Engineer: The target is a DUF3558 domain-containing protein from Chlorobiaceae, possibly just one domain of it. Its site spans a helical stretch, several strands and nearby loops, and the binder is an antibody Fv.

Target sequence: MFPGGCTNVSDTETSSISGQSARQGLIEPCELITREDAERILGEPVLKGERSEQEAVGLKLCMYNPVDTNSWGFLQVALTQSAFMPENGLPPSDIFFSIRDAMSETRQDLEGLGDSAFIATGGLYLLKDEYYISIGAGNIDRPDVQERLKRAGKQALERLELLL

Starting design: VH: QVQLVQSGAEVKKPGASVKVSCKASGYTFTTYYINWVRQAPGQGLEWMGLIFVNSFETNYAQKLQGRVTMTTDTSTSTAYMELRSLRSDDTAVYYCARTNQLGTDIYWGQGTLVTVSS VL: DIQMTQSPSSLSASVGDRVTITCKASQNILYFLGWYQQKPGKAPKRLIYSAKTLESGVPSRFSGSGSGTEFTLTISNLQPEDFATYYCQQDLATSWTFGQGTKLEIK

Computed backbone of the complex, before any changes:
């Protein structure tokens, strides 16, 4: 396999830097909240983070399920970022604010967390610069779920700032 | 092989309630949304609401707020939709639909005809 | 609530034709739009999600375009199995809204 020369040594750095996240400089939501972070936030052992993505809307997802199959605990971390957006995709901030505006009657706005944050059906929604993070941890009617969401949001934001 | 099998057709009188079931097989039920959609005879599709199975969170269509309850029983992988205070214009085929968190997968039940007549 | 308006409400076409169905959202829904096909007595079948992404197994003669508030489903080289009712659907913020439907009939 030969890039601009004649080589077929393996190894590949792929042409799109796809070994980690398809493109150079991409952040993975499993890096914003690690398995160890998820175990601490949930208070129980979890399986390895399950990664998935939806390229058309620039979305990456990390899902932490509990080891105990009878547990209701989970932590879902989604990240929308400009570097993963298709060529003519919208800025992550436009997506965040459109969702925020659609939830204007039901959302609970939070202060002091990123550029803007709120809790609504589906969990915590957080914007920092052009990074839109959403986190699911259970039914938001429960105070313990809201506390988990806020702690996860803070952790994800701190990790994001370190990775930039 | 993913399957959603709904309960059988029902005939109800105005003022009664109906509870339609939707049993899932072929996948892990607890990681998905279940949406409910109805279709009156000769009419279009109308979203009724959803439940996020992992959290039991619900979001109901505003028009149905107060009349609908969506629940799950994870031990049987079954979702339920209950519609109360039935009226003749609630006559419809009721569908359940499963979606994953990304919205990239969707599967539909076969539909349940509910007839409300005096 | 986000409203979805389809046009036309019905249309007639022949096998081999190219048809276009449009859908307008009452507010910006970005790319969060799906297209569904429904035949009598059957559950709806999603053809397209995220405005432009074809479901697995859907023929390439189906295509979606648009973003924001205006969207288009195009069916090229119509086949006998394509005569059905088509719905657009928004899924922006944990809710769905369907358009009123477009019935595509054989001429």
């Amino acid at each position: 396999m030969f890039p601009g020369g004649c080589t077929n040594v393996s190894d590949t750095e792929t042409s799109s830097i796809s070994g980690q996240s398809a493109r150079q400089g991409l952040i993975e939501p499993c890096e914003l909240i690690t398995r160890e972070d998820a175990e601490r936030i949930l208070g129980e052992p979890v399986l390895k983070g399950e990664r998935s993505e939806q390229e058309a809307v620039g979305l990456k997802l990390c899902m932490y399920n509990p080891v105990d199959t009878n547990s209701w605990g989970f932590l879902q971390v989604a990240l929308t970022q400009s570097a993963f957006m298709p060529e003519n995709g919208l800025p992550p901030s436009d997506i965040f604010f459109s969702i925020r505006d659609a939830m204007s009657e039901t959302r609970q706005d939070l202060e002091g967390l990123g550029d803007s944050a709120f809790i609504a059906t589906g969990g915590l929604y957080l914007l920092k610069d052009e990074y839109y993070i959403s986190i699911g941890a259970g039914n938001i009617d429960r105070p313990d779920v809201q506390e988990r969401l806020k702690r996860a949001g803070k952790q994800a934001l701190e990790r994001l700032e370190l990775l930039l | 092989q993913v399957q959603l099998v709904q309960s059988g057709a029902e005939v109800k009188k105005p003022g009664a309630s109906v509870k339609v079931s939707c049993k899932a097989s072929g996948y892990t039920f607890t990681t998905y949304y279940i949406n409910w959609v109805r279709q009156a005879p000769g009419q279009g599709l109308e979203w009724m609401g959803l439940i996020f199975v992992n959290s039991f969170e619900t979001n109901y269509a505003q028009k149905l707020q107060g009349r609908v309850t969506m629940t799950t029983d994870t031990s049987t992988s079954t979702a339920y939709m209950e519609l109360r205070s039935l009226r003749s214009d609630d006559t419809a085929v009721y569908y359940c639909a499963r979606t994953n968190q990304l919205g990239t997968d969707i599967y539909w039940g076969q539909g349940t005809l509910v007839t409300v007549s005096s | 609530d986000i409203q979805m308006t389809q046009s036309p409400s019905s249309l007639s076409a022949s096998v081999g034709d190219r048809v276009t169905i449009t859908c307008k959202a009452s507010q910006n829904i970005l790319y969060f739009l799906g297209w569904y096909q429904q035949k009598p007595g059957k559950a709806p079948k999603r053809l397209i999600y995220s405005a432009k992404t074809l479901e697995s197994g859907v023929p390439s003669r189906f295509s979606g375009s648009g973003s924001g508030t205006e969207f288009t489903l195009t069916i090229s080289n119509l086949q006998p199995e394509d005569f059905a009712t088509y719905y657009c659907q928004q899924d922006l913020a944990t809710s769905w809204t369907f358009g009123q439907g477009t019935k595509l009939e054989i001429k």

Analyst: The structures and outcomes here are computed, so they are plausible predictions that no measurement has confirmed. Numbering is sequential along each chain. Binder residues are marked VH or VL, and all others are the target's.

Engineer: What's the predicted binding outcome of VH L102->P?

Analyst: A reduction. The CDR-H3 leucine rests against S52, E53, L59 and L61. The variant has no reliable pose, but proline may distort the loop.

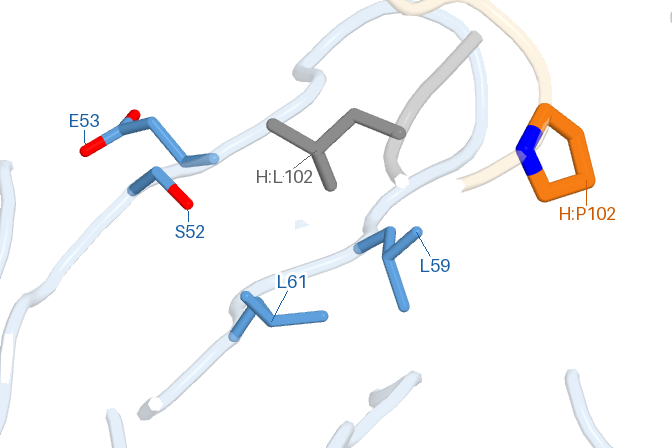
VH L102->P, overlaid on the earlier pose, with the old side chain gray, the new one orange, and target S52, E53, L59 and L61 blue. Each close-up shows one of several predicted models, with close polar atoms joined by dashes; only those that persist from model to model count as bonds in the text.

Engineer: If the binder carried VL A93->Y, would binding get stronger?

Analyst: No, it is predicted to weaken greatly. The CDR-L3 alanine meets M103. The variant cannot be placed confidently, perhaps because a ring needs too much room.

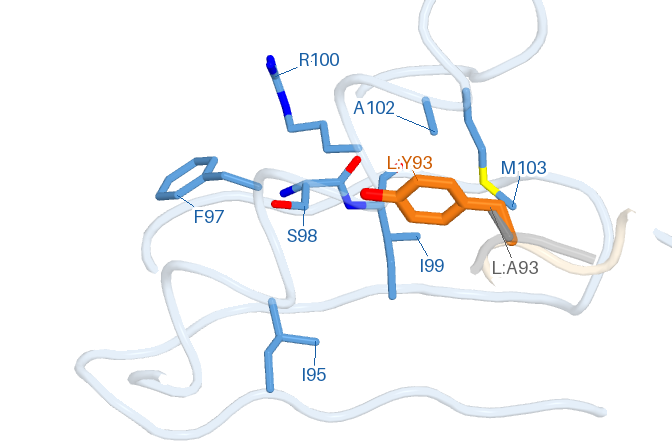
VL A93->Y, overlaid on the earlier pose, near target I99, A102 and M103.

Engineer: State how VH F52->Y alters the interaction.

Analyst: The modelled interaction is sharply diminished. The CDR-H2 phenylalanine lies against F74. Tyrosine's added hydroxyl may be costly to bury, though the variant's pose is uncertain.

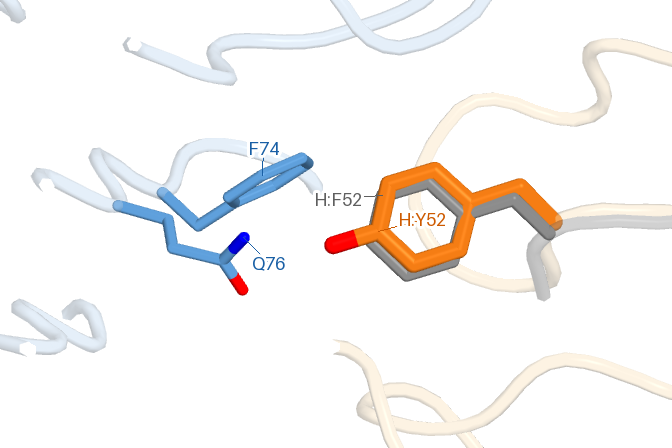
VH F52->Y, overlaid on the earlier pose, near target F74 and Q76.

Engineer: Does VH E57->H help or hurt?

Analyst: It hurts predicted binding. The CDR-H2 glutamate contacts T121 and N139 and hydrogen-bonds to the G122 backbone. No dependable pose emerges with histidine, which probably cannot mimic that flexible carboxylate.

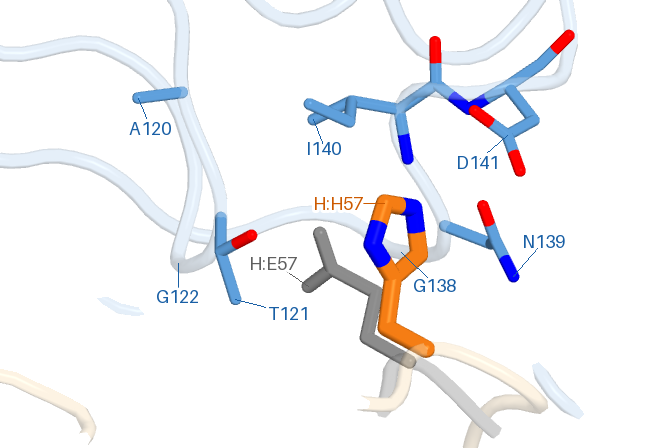
VH E57->H, overlaid on the earlier pose, near target T121, G122 and N139.

Engineer: What's the expected outcome of VL L30->G?

Analyst: A large improvement, making this the baseline. The CDR-L1 leucine presses on L90, I95 and S98, whereas glycine only grazes L90 and S98. However, VL Q27 now contacts A102 and hydrogen-bonds to the S98 backbone, and VL L92 reaches S98. Removing bulk seemingly lets neighbors settle against the helix.

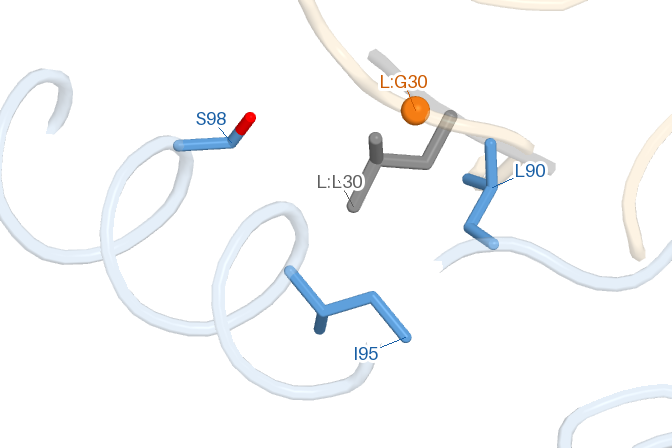
VL L30->G with target L90, I95 and S98.

Engineer: If that baseline carried VH E57->T, would it bind more strongly?

Analyst: No, predicted binding is much weaker. Threonine contacts T121 and I140, and its backbone hydrogen-bonds to T121, but the G122 bond and N139 contact disappear. The pose shifts: VH T31 and VL Y31 gain contacts, while VH T104 leaves Q54 and VL Q27 leaves S98 and A102. Both replacements suggest that glutamate's reach or charge matters.

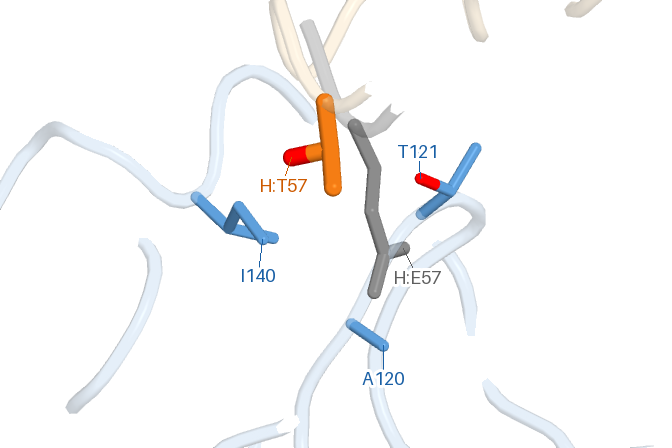
VH E57->T, with the old binder overlaid on the new pose, near target A120, T121 and I140.

Engineer: How does VH N100->H alter the interaction?

Analyst: It is greatly diminished in the prediction. This CDR-H3 asparagine has no persistent target contact, and the variant's placement is unresolved, so contacts don't explain the drop.

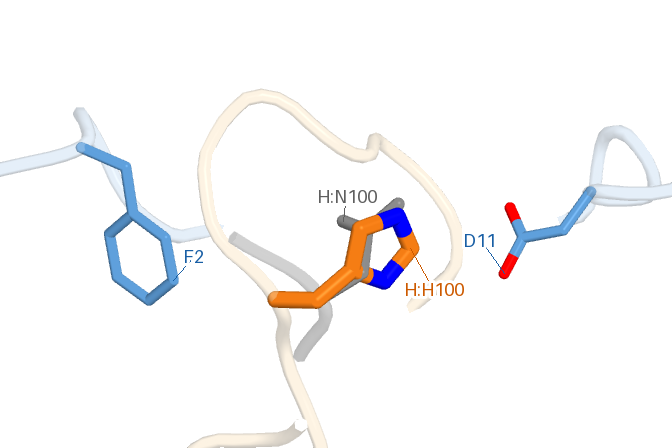
VH N100->H, overlaid on the earlier pose, with target F2 and D11.

Engineer: Does VL D91->S help or hurt?

Analyst: It hurts modelled binding badly. Neither residue at this CDR-L3 position steadily touches the target, yet VL Q27 loses its bond to the S98 backbone. Aspartate may support the surrounding loops.

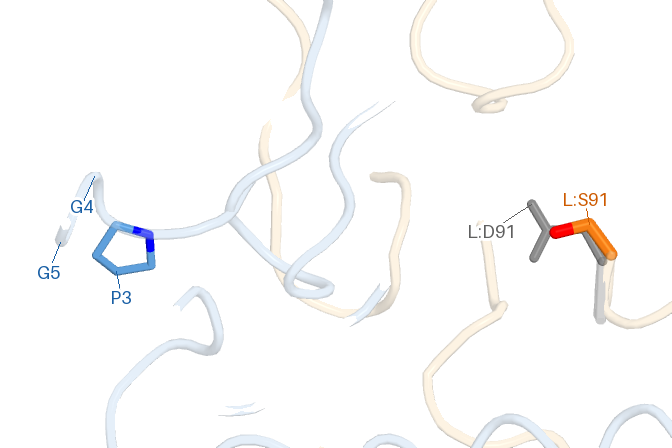
VL D91->S with target P3, G4 and G5.

Engineer: What's the predicted outcome of VL F32->I?

Analyst: A large reduction. The CDR-L1 phenylalanine sits against I95 on the helix. The variant lacks a trustworthy pose, but a branched side chain may be a poor substitute for that flat ring.

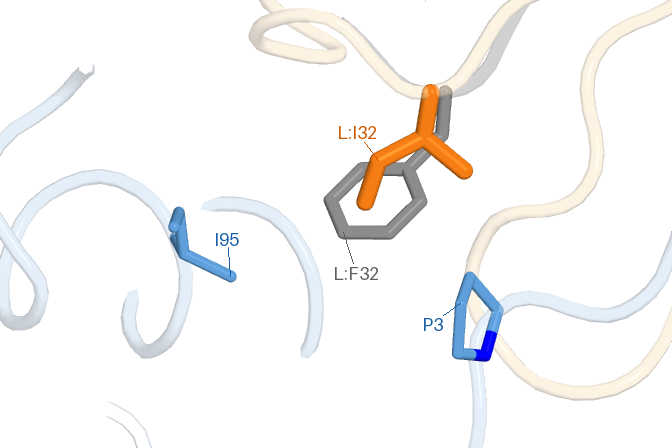
VL F32->I, overlaid on the earlier pose, near target P3 and I95.

Engineer: Would VH S55->N strengthen binding?

Analyst: No, it is expected to weaken considerably. In the baseline, this CDR-H2 serine touches F74 and G138. Asparagine keeps G138 and hydrogen-bonds to its backbone but loses F74, while VH E57 loses N139. The larger side chain may disturb a close fit despite the added bond.

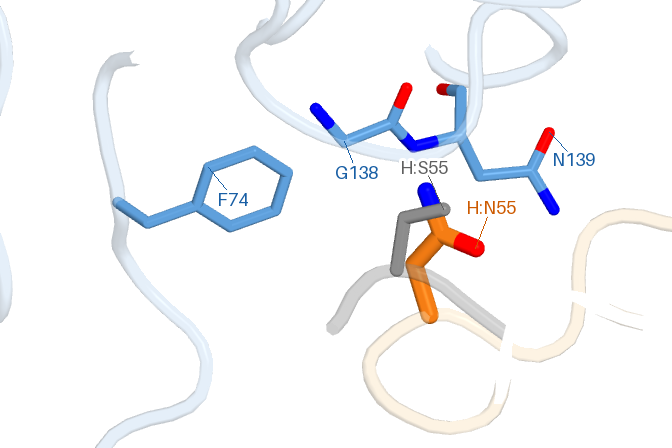
VH S55->N with target F74, G138 and N139.

Engineer: State how VH Q101->Y changes the interaction.

Analyst: The predicted interaction is enhanced, and the mutation joins the baseline. The CDR-H3 glutamine contacts Q76; tyrosine keeps that, adds L61 and hydrogen-bonds to S134. Its ring seems suited to spanning these strands while offering a hydroxyl. Elsewhere, VH F52 trades F74 for T121 and G122, and VL Y31 hydrogen-bonds to the L90 backbone.

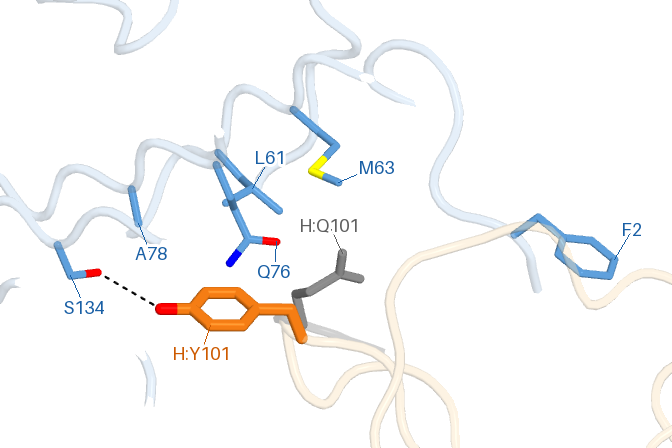
VH Q101->Y with target L61, Q76 and S134.

Engineer: Does VL T94->F help or hurt?

Analyst: It helps predicted binding and is carried forward. The CDR-L3 threonine only brushes M103, T121 and Y125, while phenylalanine lies against T121 and G122, plausibly filling space over that loop. The pose also moves and VH L102 gains Q54, so the benefit may not be entirely local.

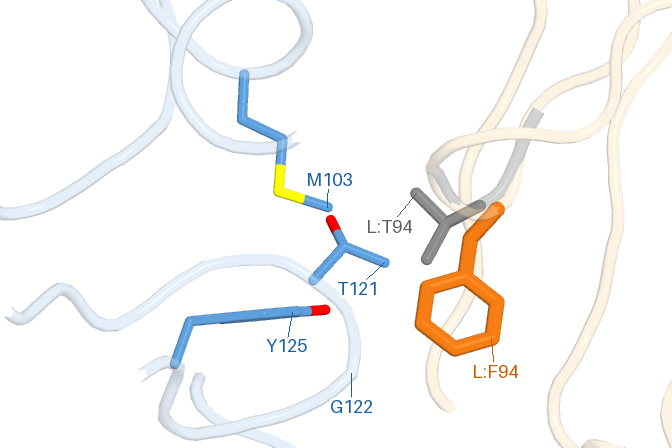
VL T94->F with target M103, T121, G122 and Y125.

Engineer: What's the computed binding outcome of VH T104->Q?

Analyst: A reduction. The CDR-H3 threonine rests on Q54, whereas glutamine merely skims E53 and Q54. VH L102 loses Q54, and VH Y101 loses its A78 contact and S134 bond, suggesting that the longer side chain unsettles the loop.

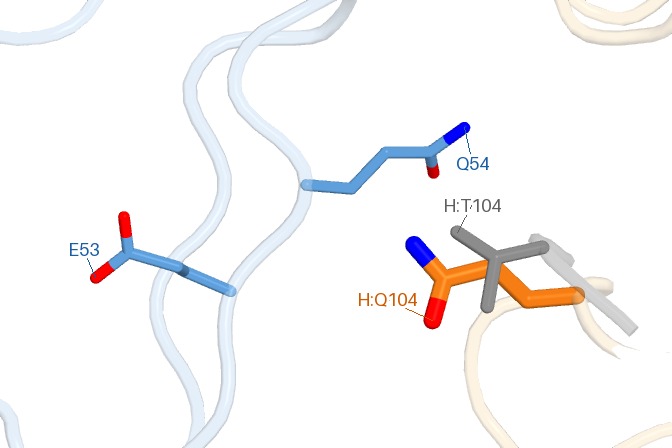
VH T104->Q with target E53 and Q54.

Engineer: If this step introduced VH L102->E, would binding get stronger?

Analyst: No, predicted binding stays about the same, so the baseline keeps leucine. Glutamate retains Q54 and L61, gives up E53 and L59, and hydrogen-bonds to S52. The bond may offset the lost packing, and proline's earlier cost may owe more to backbone shape.

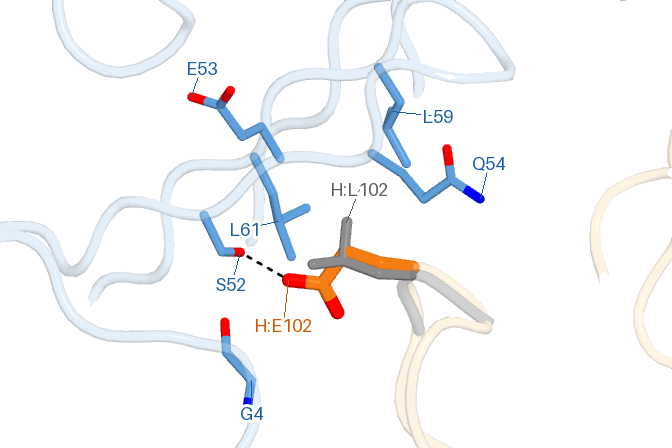
VH L102->E with target S52, E53, Q54, L59 and L61.

Engineer: How does VH Y101->T alter the interaction?

Analyst: The modelled interaction is diminished. Threonine retains L61 and Q76 and hydrogen-bonds to Q76, but appears too short for tyrosine's A78 contact and S134 bond. VH S55 also exchanges F74 for N139.

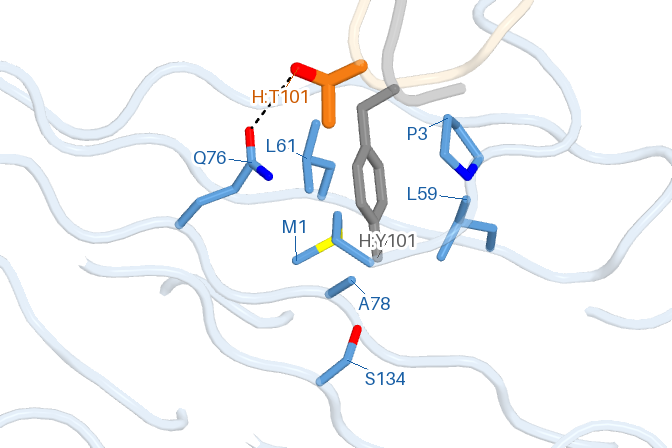
VH Y101->T with target L61, Q76, A78 and S134.

Engineer: Does VH N54->D help or hurt?

Analyst: It hurts, by prediction. Both residues contact F74 from CDR-H2, but with aspartate VH Y101 loses A78. A negative charge may sit less comfortably beside the aromatic ring than a neutral amide.

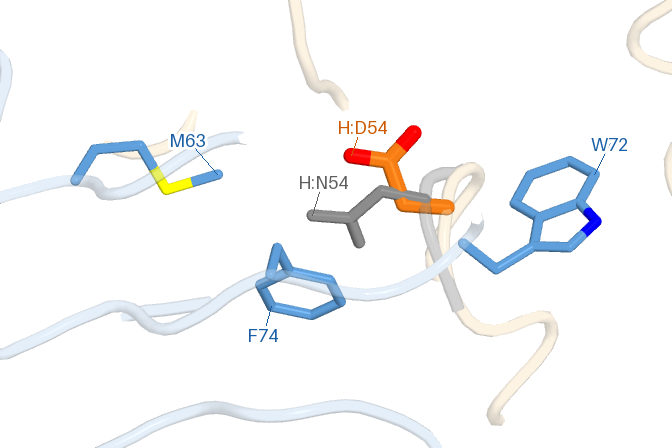
VH N54->D with target M63, W72 and F74.

Engineer: Which design ranks best overall?

Analyst: VL L30->G + VH Q101->Y + VL T94->F, which is predicted to bind far better than the start and has a confidently modelled interface.

Its sequence: VH: QVQLVQSGAEVKKPGASVKVSCKASGYTFTTYYINWVRQAPGQGLEWMGLIFVNSFETNYAQKLQGRVTMTTDTSTSTAYMELRSLRSDDTAVYYCARTNYLGTDIYWGQGTLVTVSS VL: DIQMTQSPSSLSASVGDRVTITCKASQNIGYFLGWYQQKPGKAPKRLIYSAKTLESGVPSRFSGSGSGTEFTLTISNLQPEDFATYYCQQDLAFSWTFGQGTKLEIK

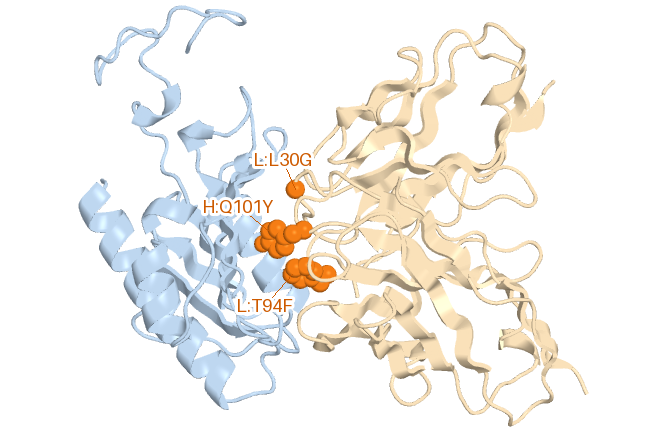
The final complex, with the target pale blue, the binder pale orange and side chains that differ from the start as orange spheres.

Engineer: What does this target want from a binder?

Analyst: Along the helix, the predictions favor glycine at VL 30, with VL Q27 and VL N28 supplying hydrogen bonds nearby. They also favor an aromatic ring at VL 32 against I95 and a small side chain at VL 93 against M103.

Across the strands, they favor tyrosine at VH 101 reaching S134 and compact threonine at VH 104 on Q54, while VH 102 accepts leucine or glutamate. Around T121 and G122, they prefer phenylalanines at VH 52 and VL 94 and glutamate at VH 57. Beside F74, they prefer neutral VH N54 and small VH S55.

They argue against proline at VH 102, extra bulk at VL 93, VH 55 or VH 104, and treating VH N100 or VL D91 as free to change just because neither steadily touches the target.